Nanobody recognition of a Terrabacteria nucleotidyltransferase

The target was a nucleotidyltransferase from the Terrabacteria group: MEEKQLRQILRALREELNTALGEECVENIILYGSRARGDARDDSDIDVLIVLRNNFKYGAMLKKTSRVVAKLSLENDVVISRAFATRQQYEQSKIPFLMNVRREGIAV

The starting nanobody, numbered sequentially along its chain, was: QVQLVETGGGLVQAGGSLRLSCATSGFTFSRKSLGWYRQAPGKERELVASIDVLGNTDYADSVKGRFTISRDNAKNTISLEMNSLKPDDTAVYYCNIDGSRYNIRGNWGQGTQVTVSS

Backbone model:
């Protein structure tokens, strides 16, 4: 996958997630994993962390984002994986996953 | 290469319990959300339970309160504890990386058969 295509997918993802969840709910969207590190293969997933300003129910976030993720995945022949955290979790949690995302992630 | 091996299925009477296990390799387990899926004869594969990298869980309405998904990052496994089993739970059960049904690069294992007799 070329860098231009990745950037276009991430821009579309940001715009559509903000619409689906509401801009007042989304604090940030962070690319992580191999595409953020720069060691991705062409078939590597696009891994994103959606940082939410407030507490959330995981099932509700999955339902609200499923159409956007499915649409962009199908249109671009890629796998898009999403995870969710609150701003507080993202900034302060000592869970190894979030520590790694803070270290290597790229704001979209 | 991604590998997923499901175990723990079997034949049980309605009201019984089973615990499924999924051994994974070929990806960074701690960085992926995962799920259990099932497929009954003549039906599409459906998501039954999911668990994210932070331990948040979600369940299909048909199994809420009866099934519990868990993950063990040290062993690179996920499990599905199934209680109060019903004949309608009869299916082949699969694990996979958290999938939209439009996840076109997902790998599937052979699955494990769960059969619930009335």
């Amino acid at each position: 996958m070329e860098e231009k295509q990745l950037r276009q997918i991430l821009r579309a993802l940001r715009e559509e997630l903000n619409t689906a969840l509401g801009e007042e709910c989304v604090e940030n969207i962070i690319l992580y994993g191999s595409r953020a590190r720069g060691d991705a293969r062409d078939d590597s997933d696009i891994d994103v962390l959606i940082v939410l300003r407030n507490n959330f129910k995981y099932g509700a976030m999955l339902k609200k984002t499923s159409r956007v993720v499915a649409k962009l995945s199908l249109e671009n022949d890629v796998v898009i994986s999403r995870a969710f955290a609150t701003r507080q979790q993202y900034e302060q949690s000592k869970i190894p996953f979030l520590m790694n995302v803070r270290r290597e992630g790229i704001a979209v | 290469q991604v590998q997923l091996v499901e175990t723990g299925g079997g034949l049980v009477q309605a009201g019984g319990s089973l615990r499924l296990s999924c051994a994974t390799s070929g990806f960074t387990f701690s960085r992926k959300s995962l799920g259990w899926y099932r497929q009954a004869p003549g039906k599409e594969r459906e998501l039954v339970a999911s668990i994210d990298v932070l331990g948040n869980t979600d369940y299909a309405d048909s199994v809420k309160g009866r099934f519990t998904i868990s993950r063990d990052n040290a062993k690179n496994t996920i499990s599905l504890e199934m209680n109060s089993l019903k004949p309608d739970d009869t299916a082949v059960y699969y694990c996979n990386i958290d999938g939209s049904r439009y996840n076109i690069r997902g790998n599937w294992g052979q699955g494990t058969q769960v059969t619930v007799s009335s």

All structures and outcomes came from computation, not from laboratory measurement.

The first mutant carried I104T in CDR3 and came out level with the starting design in the prediction. The isoleucine had rested against target D77, whereas the smaller threonine found no lasting partner, suggesting that this contact contributed little. The starting design remained the template, the best design so far and the basis for the next mutant.

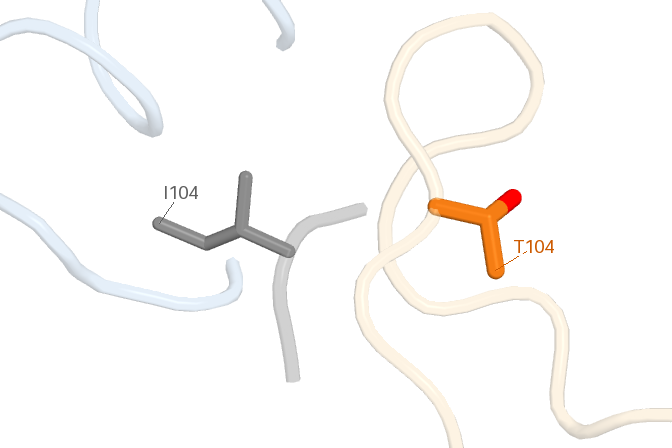
I104T is shown with the old binder overlaid on the new pose, the old side chain gray and the new orange; target residues, blue in other close-ups, are too distant to appear. Throughout, dashed lines are the polar contacts of just the one model drawn; the description keeps to bonds found in a majority of the models.

Combining K32Y in CDR1, L54I in CDR2 and R105E in CDR3 gave a poorer predicted binder. In the template, K32 formed salt bridges with target D45 and D47, L54 lay among hydrophobic side chains, and R105 hydrogen-bonded to the backbone of target D43. The mutant could not be placed reliably. Losing positive charge near these aspartates may have hurt, but no single edit could be blamed.

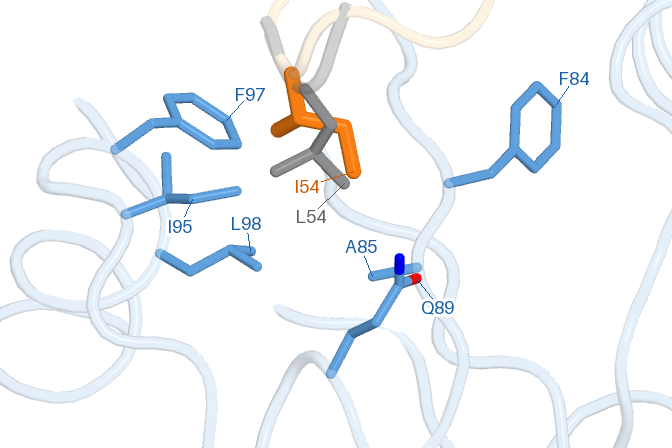
L54I is shown with target F84, A85, Q89, I95, F97 and L98.

With R31L in CDR1 and V53W and D58N in CDR2, the next mutant fell far behind in the prediction. Binder R31 had paired with target E104, V53 had touched target F97, and D58 had lain against target Y58 and G59. No dependable model of the complex emerged to show what the replacements did.

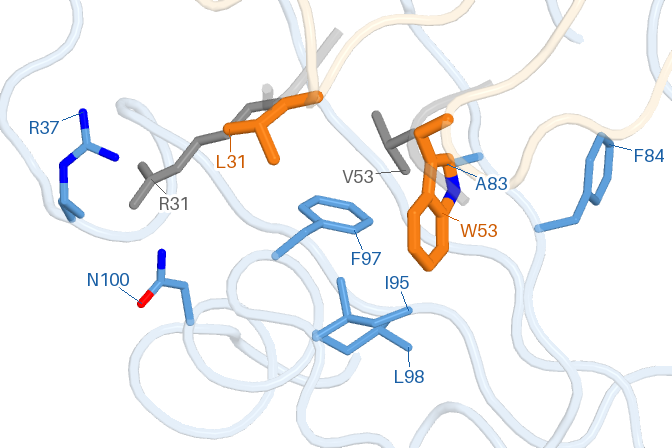
V53W and R31L are shown with target residues including R37, A83, F97 and N100.

The edits R31Y and L34M in CDR1, with G99A in CDR3, produced a much better predicted binder. Despite its salt bridge to target E104, the arginine had sat near the like charge of target R37. Tyrosine instead packed against target Y32, G33 and F97, made a backbone hydrogen bond to Y32 and hydrogen-bonded to target N100. Binder position 34 had no steady contact before or after, and A99 only grazed target V79 to S81. The neutral ring offered a plausible explanation, although it was not tested alone here. All three edits entered the template.

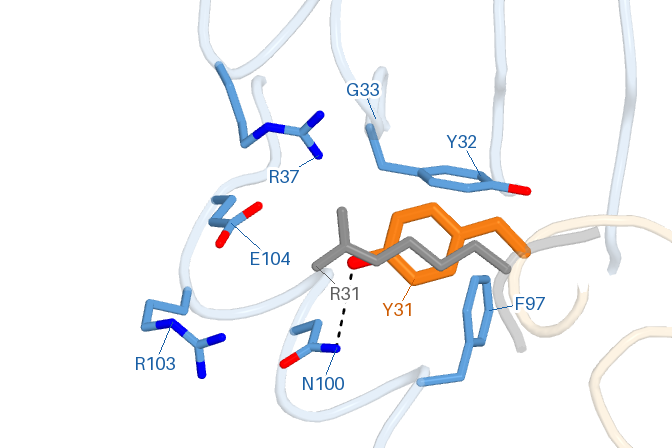
R31Y is shown with target residues including Y32, G33, R37, F97 and N100.

K32R alone came out behind the new template in the prediction. Arginine kept the salt bridges to target D45 and D47, adding packing against D45 and a hydrogen bond to target S81. These contacts did not explain the setback, though the site may have accommodated lysine's compact charged tip more easily than a broad guanidinium group.

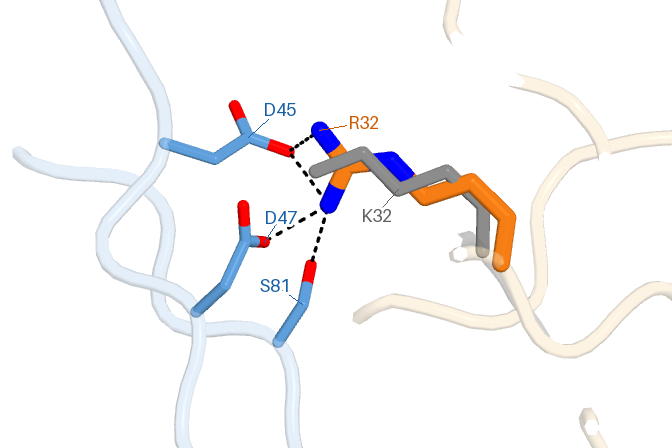
K32R is shown with target D45, D47 and S81.

A mutant bearing Y31V and the CDR2 edits I51T and D58T was a much poorer predicted binder. Valine retained the backbone hydrogen bond to target Y32 and contact with F97, but lost the packing against target Y32 and G33 and the bond to N100. Both threonines made the same contacts as their predecessors, so loss of the ring was the likeliest cause, though not an isolated one.

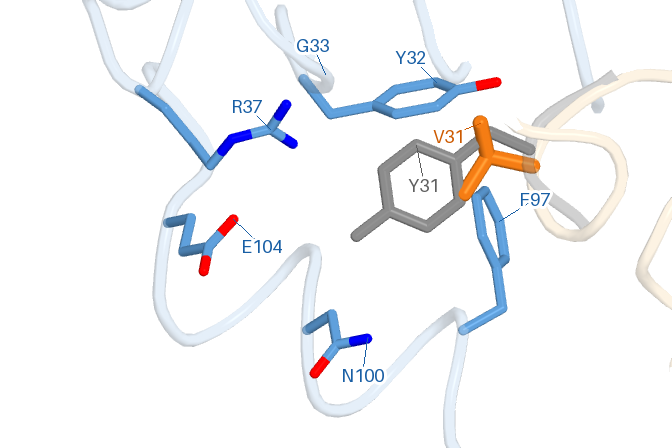
Y31V is shown with target residues including Y32, G33, F97 and N100.

I51M left the prediction essentially unchanged, and the template was kept. Isoleucine and methionine each only brushed target Y58, as might be expected of a position at the margin of the interface.

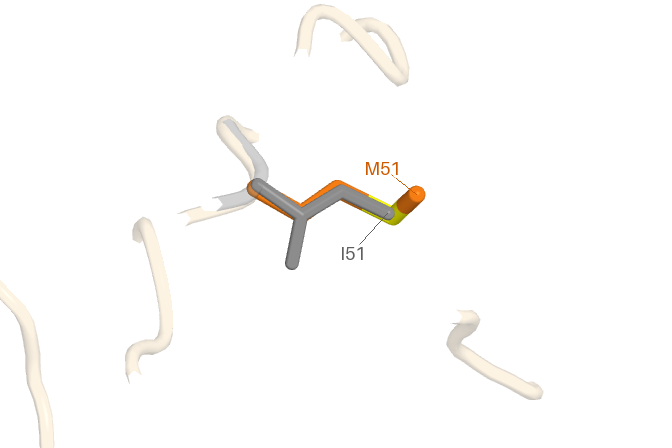
I51M is shown with no target residue near enough to be drawn.

The reversion Y31R, joined by D98Y and R101H in CDR3, came out far behind in the prediction. Arginine 31 again approached the positive charge of target R37 and made none of the tyrosine's contacts. Binder R101 had formed a salt bridge with target D77 and packed against V78 and V79, while histidine merely skimmed target S66. The new Y98 reached target L62, but any benefit was apparently outweighed.

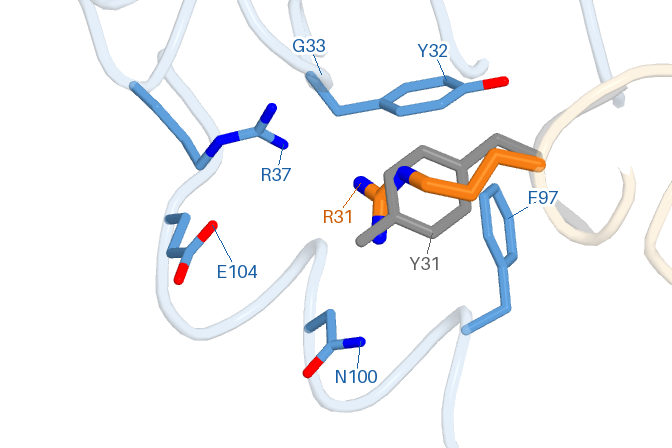
Y31R is shown with target residues including Y32, R37, F97 and E104.

The CDR2 edit N56F yielded a poorer predicted binder. Asparagine had lain against target Y58, and phenylalanine kept that contact while also reaching target F56. The added aromatic packing was therefore no guarantee of improvement, and the contacts left the decline unexplained.

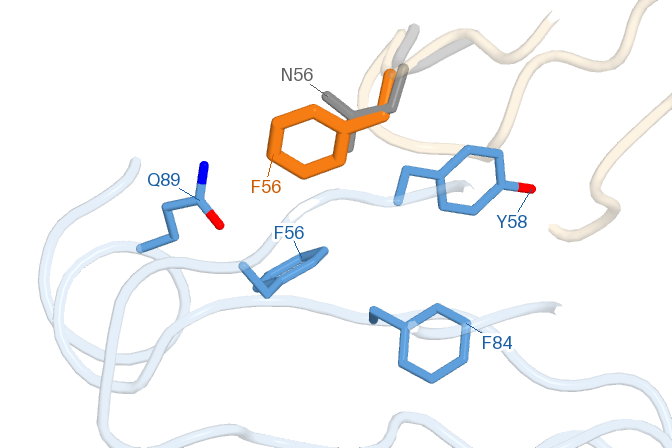
N56F is shown with target F56, Y58, F84 and Q89.

L54R put the nanobody far behind the template in the prediction. Leucine had nestled among target A85, I95 and L98. Arginine left this patch and ended up near the like charge of target R103, and binder Y31 lost its hydrogen bond to target N100. A charged group is costly to bury among nonpolar side chains, which probably made it unsuitable here.

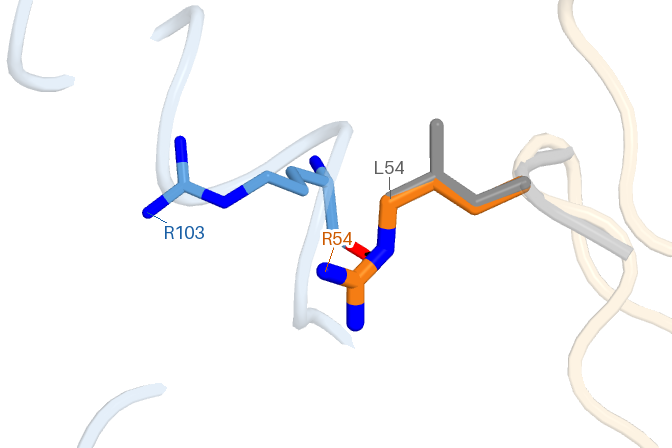
L54R is shown with target R103, the old binder overlaid on the new pose.

When Y31R was combined with D52H and T57V in CDR2, the result was a poorer predicted binder. Arginine kept several of the tyrosine's contacts and paired with target E104, but lay close to both R37 and R103 of the target. Histidine 52 added packing against target A83 and F84 and a hydrogen bond to the F84 backbone. Position 57 still only grazed target Y58, and binder L54 lost touch with target A85. Repulsion at position 31 may have outweighed the gains.

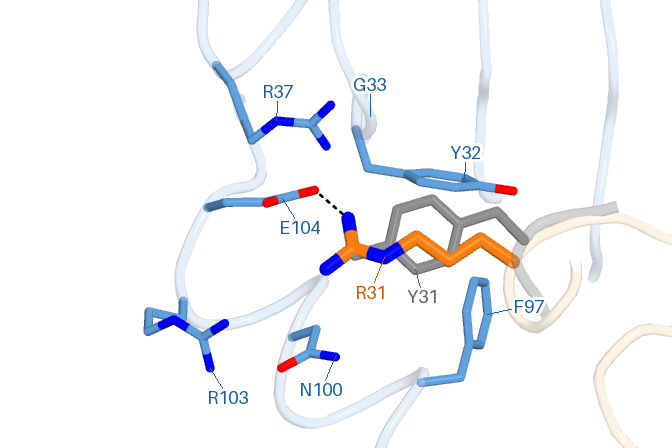
Y31R is shown with target residues including R37, F97, R103 and E104.

The mutant with K32R, N56S and the CDR3 edit Y102R came out behind in the prediction. Positions 32 and 56 kept their partners, while position 102 exchanged packing against target V79 for a salt bridge with target D45. Binder S100 and R101 also gained hydrogen bonds to the target backbone. The contacts gave no clear reason for the result, although it agreed with that of K32R alone.

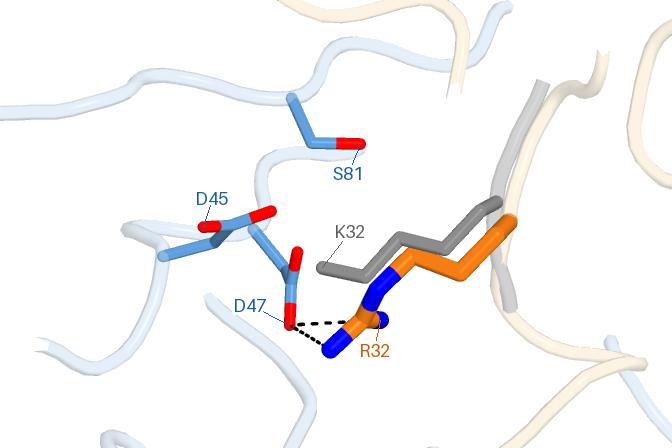
K32R is shown beside target D45, D47 and S81.

Together, D52R, T57V and the CDR3 edit S100K made a much poorer predicted binder. In the template, D52 packed against target Y58, T57 lightly touched the same residue, and S100 lay against target A70. Long cationic side chains may have fitted badly where short ones had been, but the mutant's placement was too uncertain to tell.

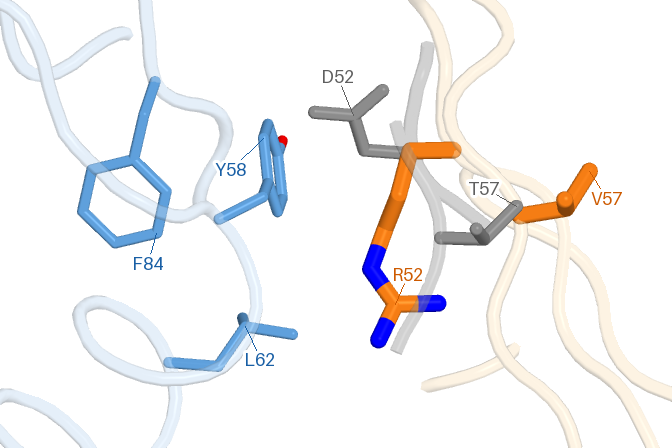
D52R and T57V are shown with target Y58, L62 and F84.

The single edit V53P came out ahead in the prediction and was carried into the template. Proline preserved valine's contact with target F97 and added one with A83. Its neighbours gained too: binder L54 reached target F97, and binder N56 packed against target F56 and hydrogen-bonded to the F84 backbone, although Y31 lost its bond to target N100. Because proline restricts backbone rotation, it may have held CDR2 in a shape that matched this surface.

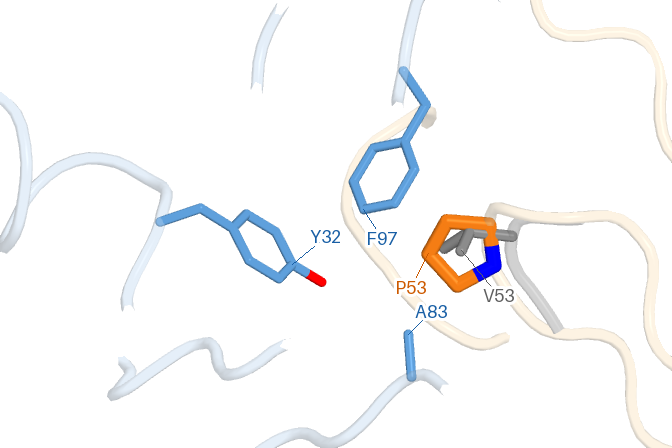
V53P is shown with target Y32, A83 and F97.

Adding T57I in CDR2 with D98L and N103G in CDR3 gave a better predicted binder, which became the template. Aspartate 98 had lacked a steady partner, whereas leucine made a hydrophobic contact with target L62. Position 57 remained marginal, and position 103 had no lasting contact either way. Nearby, binder S100 gained packing against target V69 and hydrogen bonds to the backbone of I80, in a target strand. CDR3 seemed better seated, but the credit could not be divided among the edits.

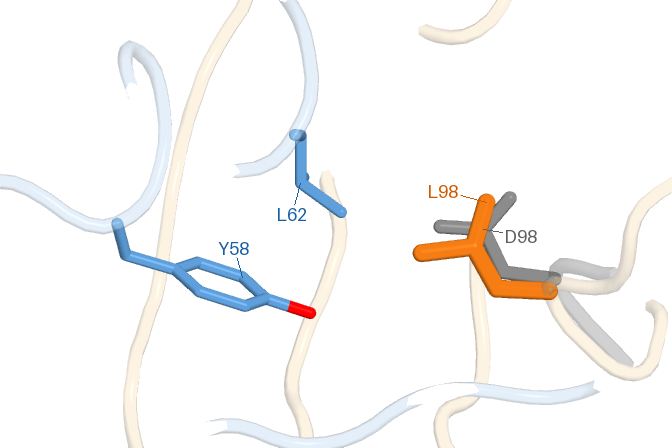
D98L is shown with target Y58 and L62.

A mutant carrying P53R, D58K and R101H trailed far behind in the prediction. It replaced the proline next to target A83 and F97, reversed the charge beside target Y58 and G59, and removed an arginine that had engaged target S73, L74 and D77. Without a trustworthy pose, the cause remained open.

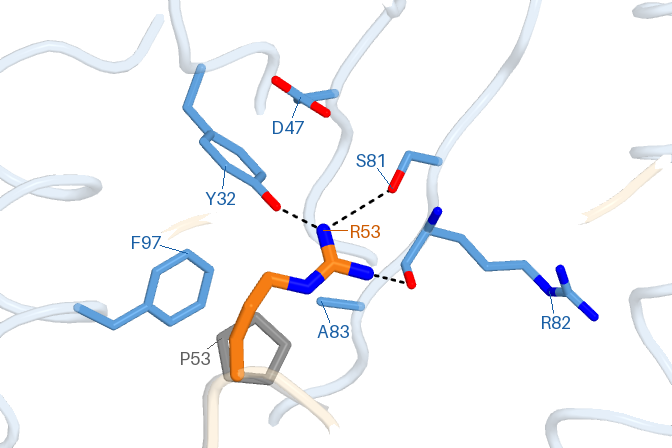
P53R is shown with target residues including Y32, R82, A83 and F97.

K32R, made alone on this later template, gave a much poorer predicted binder. The salt bridges to target D45 and D47 again survived, but contacts shifted elsewhere. Binder D52 lost its hydrogen bond to target F84, D58 traded target G59 for L62, and S100 lost target V69, while Y102 gained target A70. Making room for arginine may have disturbed the fit of the other loops.

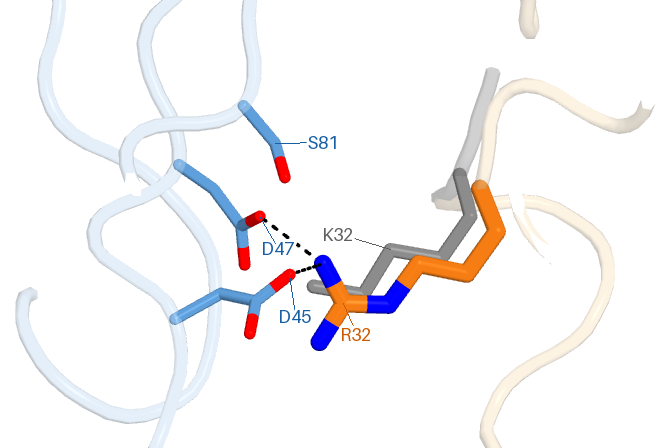
K32R is shown alongside target D45, D47 and S81.

The combination of Y31W, P53E and L54E came out far behind in the prediction. All three original residues had packed against target F97, with L54 also touching target F84, A85, Q89 and L98. No reliable complex was obtained. Carboxylates would plausibly be unwelcome on this largely nonpolar patch, and the effect of tryptophan could not be separated from theirs.

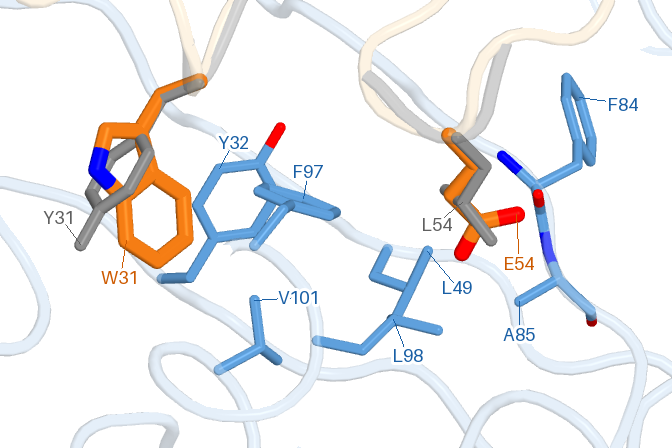
Y31W and L54E are shown overlaid on the earlier design's pose, with target residues including Y32, F84, F97 and L98.

With Y31F, A99L and S100I, the nanobody was a much poorer predicted binder than the template. Phenylalanine reproduced the tyrosine's contacts, but leucine 99 lost alanine's packing against target S81. Isoleucine 100 touched target V69 and A70 while giving up serine's hydrogen bonds to target S73 and I80, and binder R101 lost its salt bridge with target D77. This pattern suggested that the bulkier CDR3 residues had unseated the loop, though no edit was isolated.

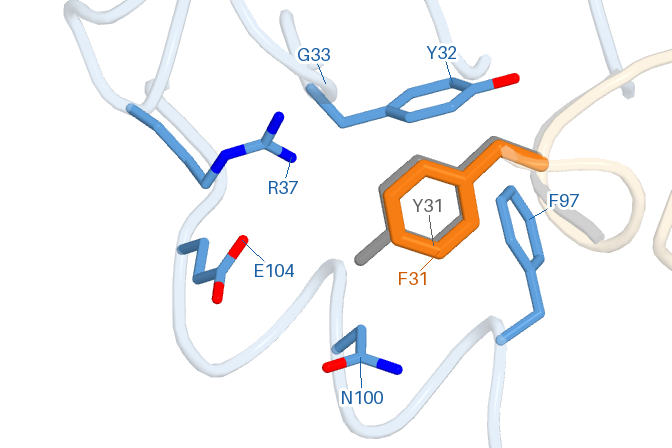
Y31F is shown with target residues including Y32, G33, F97 and N100.

The best design overall carried R31Y, L34M, V53P, T57I, D98L, G99A and N103G. It was a much better predicted binder than the starting nanobody, and its interface was modelled with confidence.

Its sequence was: QVQLVETGGGLVQAGGSLRLSCATSGFTFSYKSMGWYRQAPGKERELVASIDPLGNIDYADSVKGRFTISRDNAKNTISLEMNSLKPDDTAVYYCNILASRYGIRGNWGQGTQVTVSS

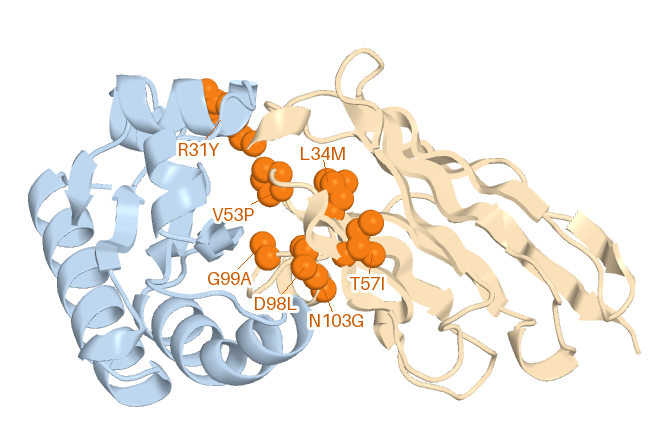
The final complex is shown with the target pale blue, the binder pale orange and the side chains that differ from the start as orange spheres.

In CDR1, the predictions favored a neutral aromatic residue at position 31, where tyrosine covered target Y32, G33, F97 and N100. At position 32 they preferred lysine to arginine opposite target D45 and D47, while the unvaried S33 hydrogen-bonded to the backbone of target R82. In CDR2, they favored proline at 53 and leucine at 54 on the hydrophobic patch around target F97, flanked by short polar residues, D52, N56 and D58, against target Y58.

In CDR3, where the evidence came mainly from combined edits, the favored arrangement had leucine at 98 against target L62, a small alanine at 99 and a hydrogen-bonding serine at 100 along the strand bearing target I80 and S81, and arginines at 101 and 105 paired with target D77. The predictions went against designs with arginine or an aliphatic residue at 31, charge at 53 or 54, phenylalanine at 56, or bulk at 99 and 100.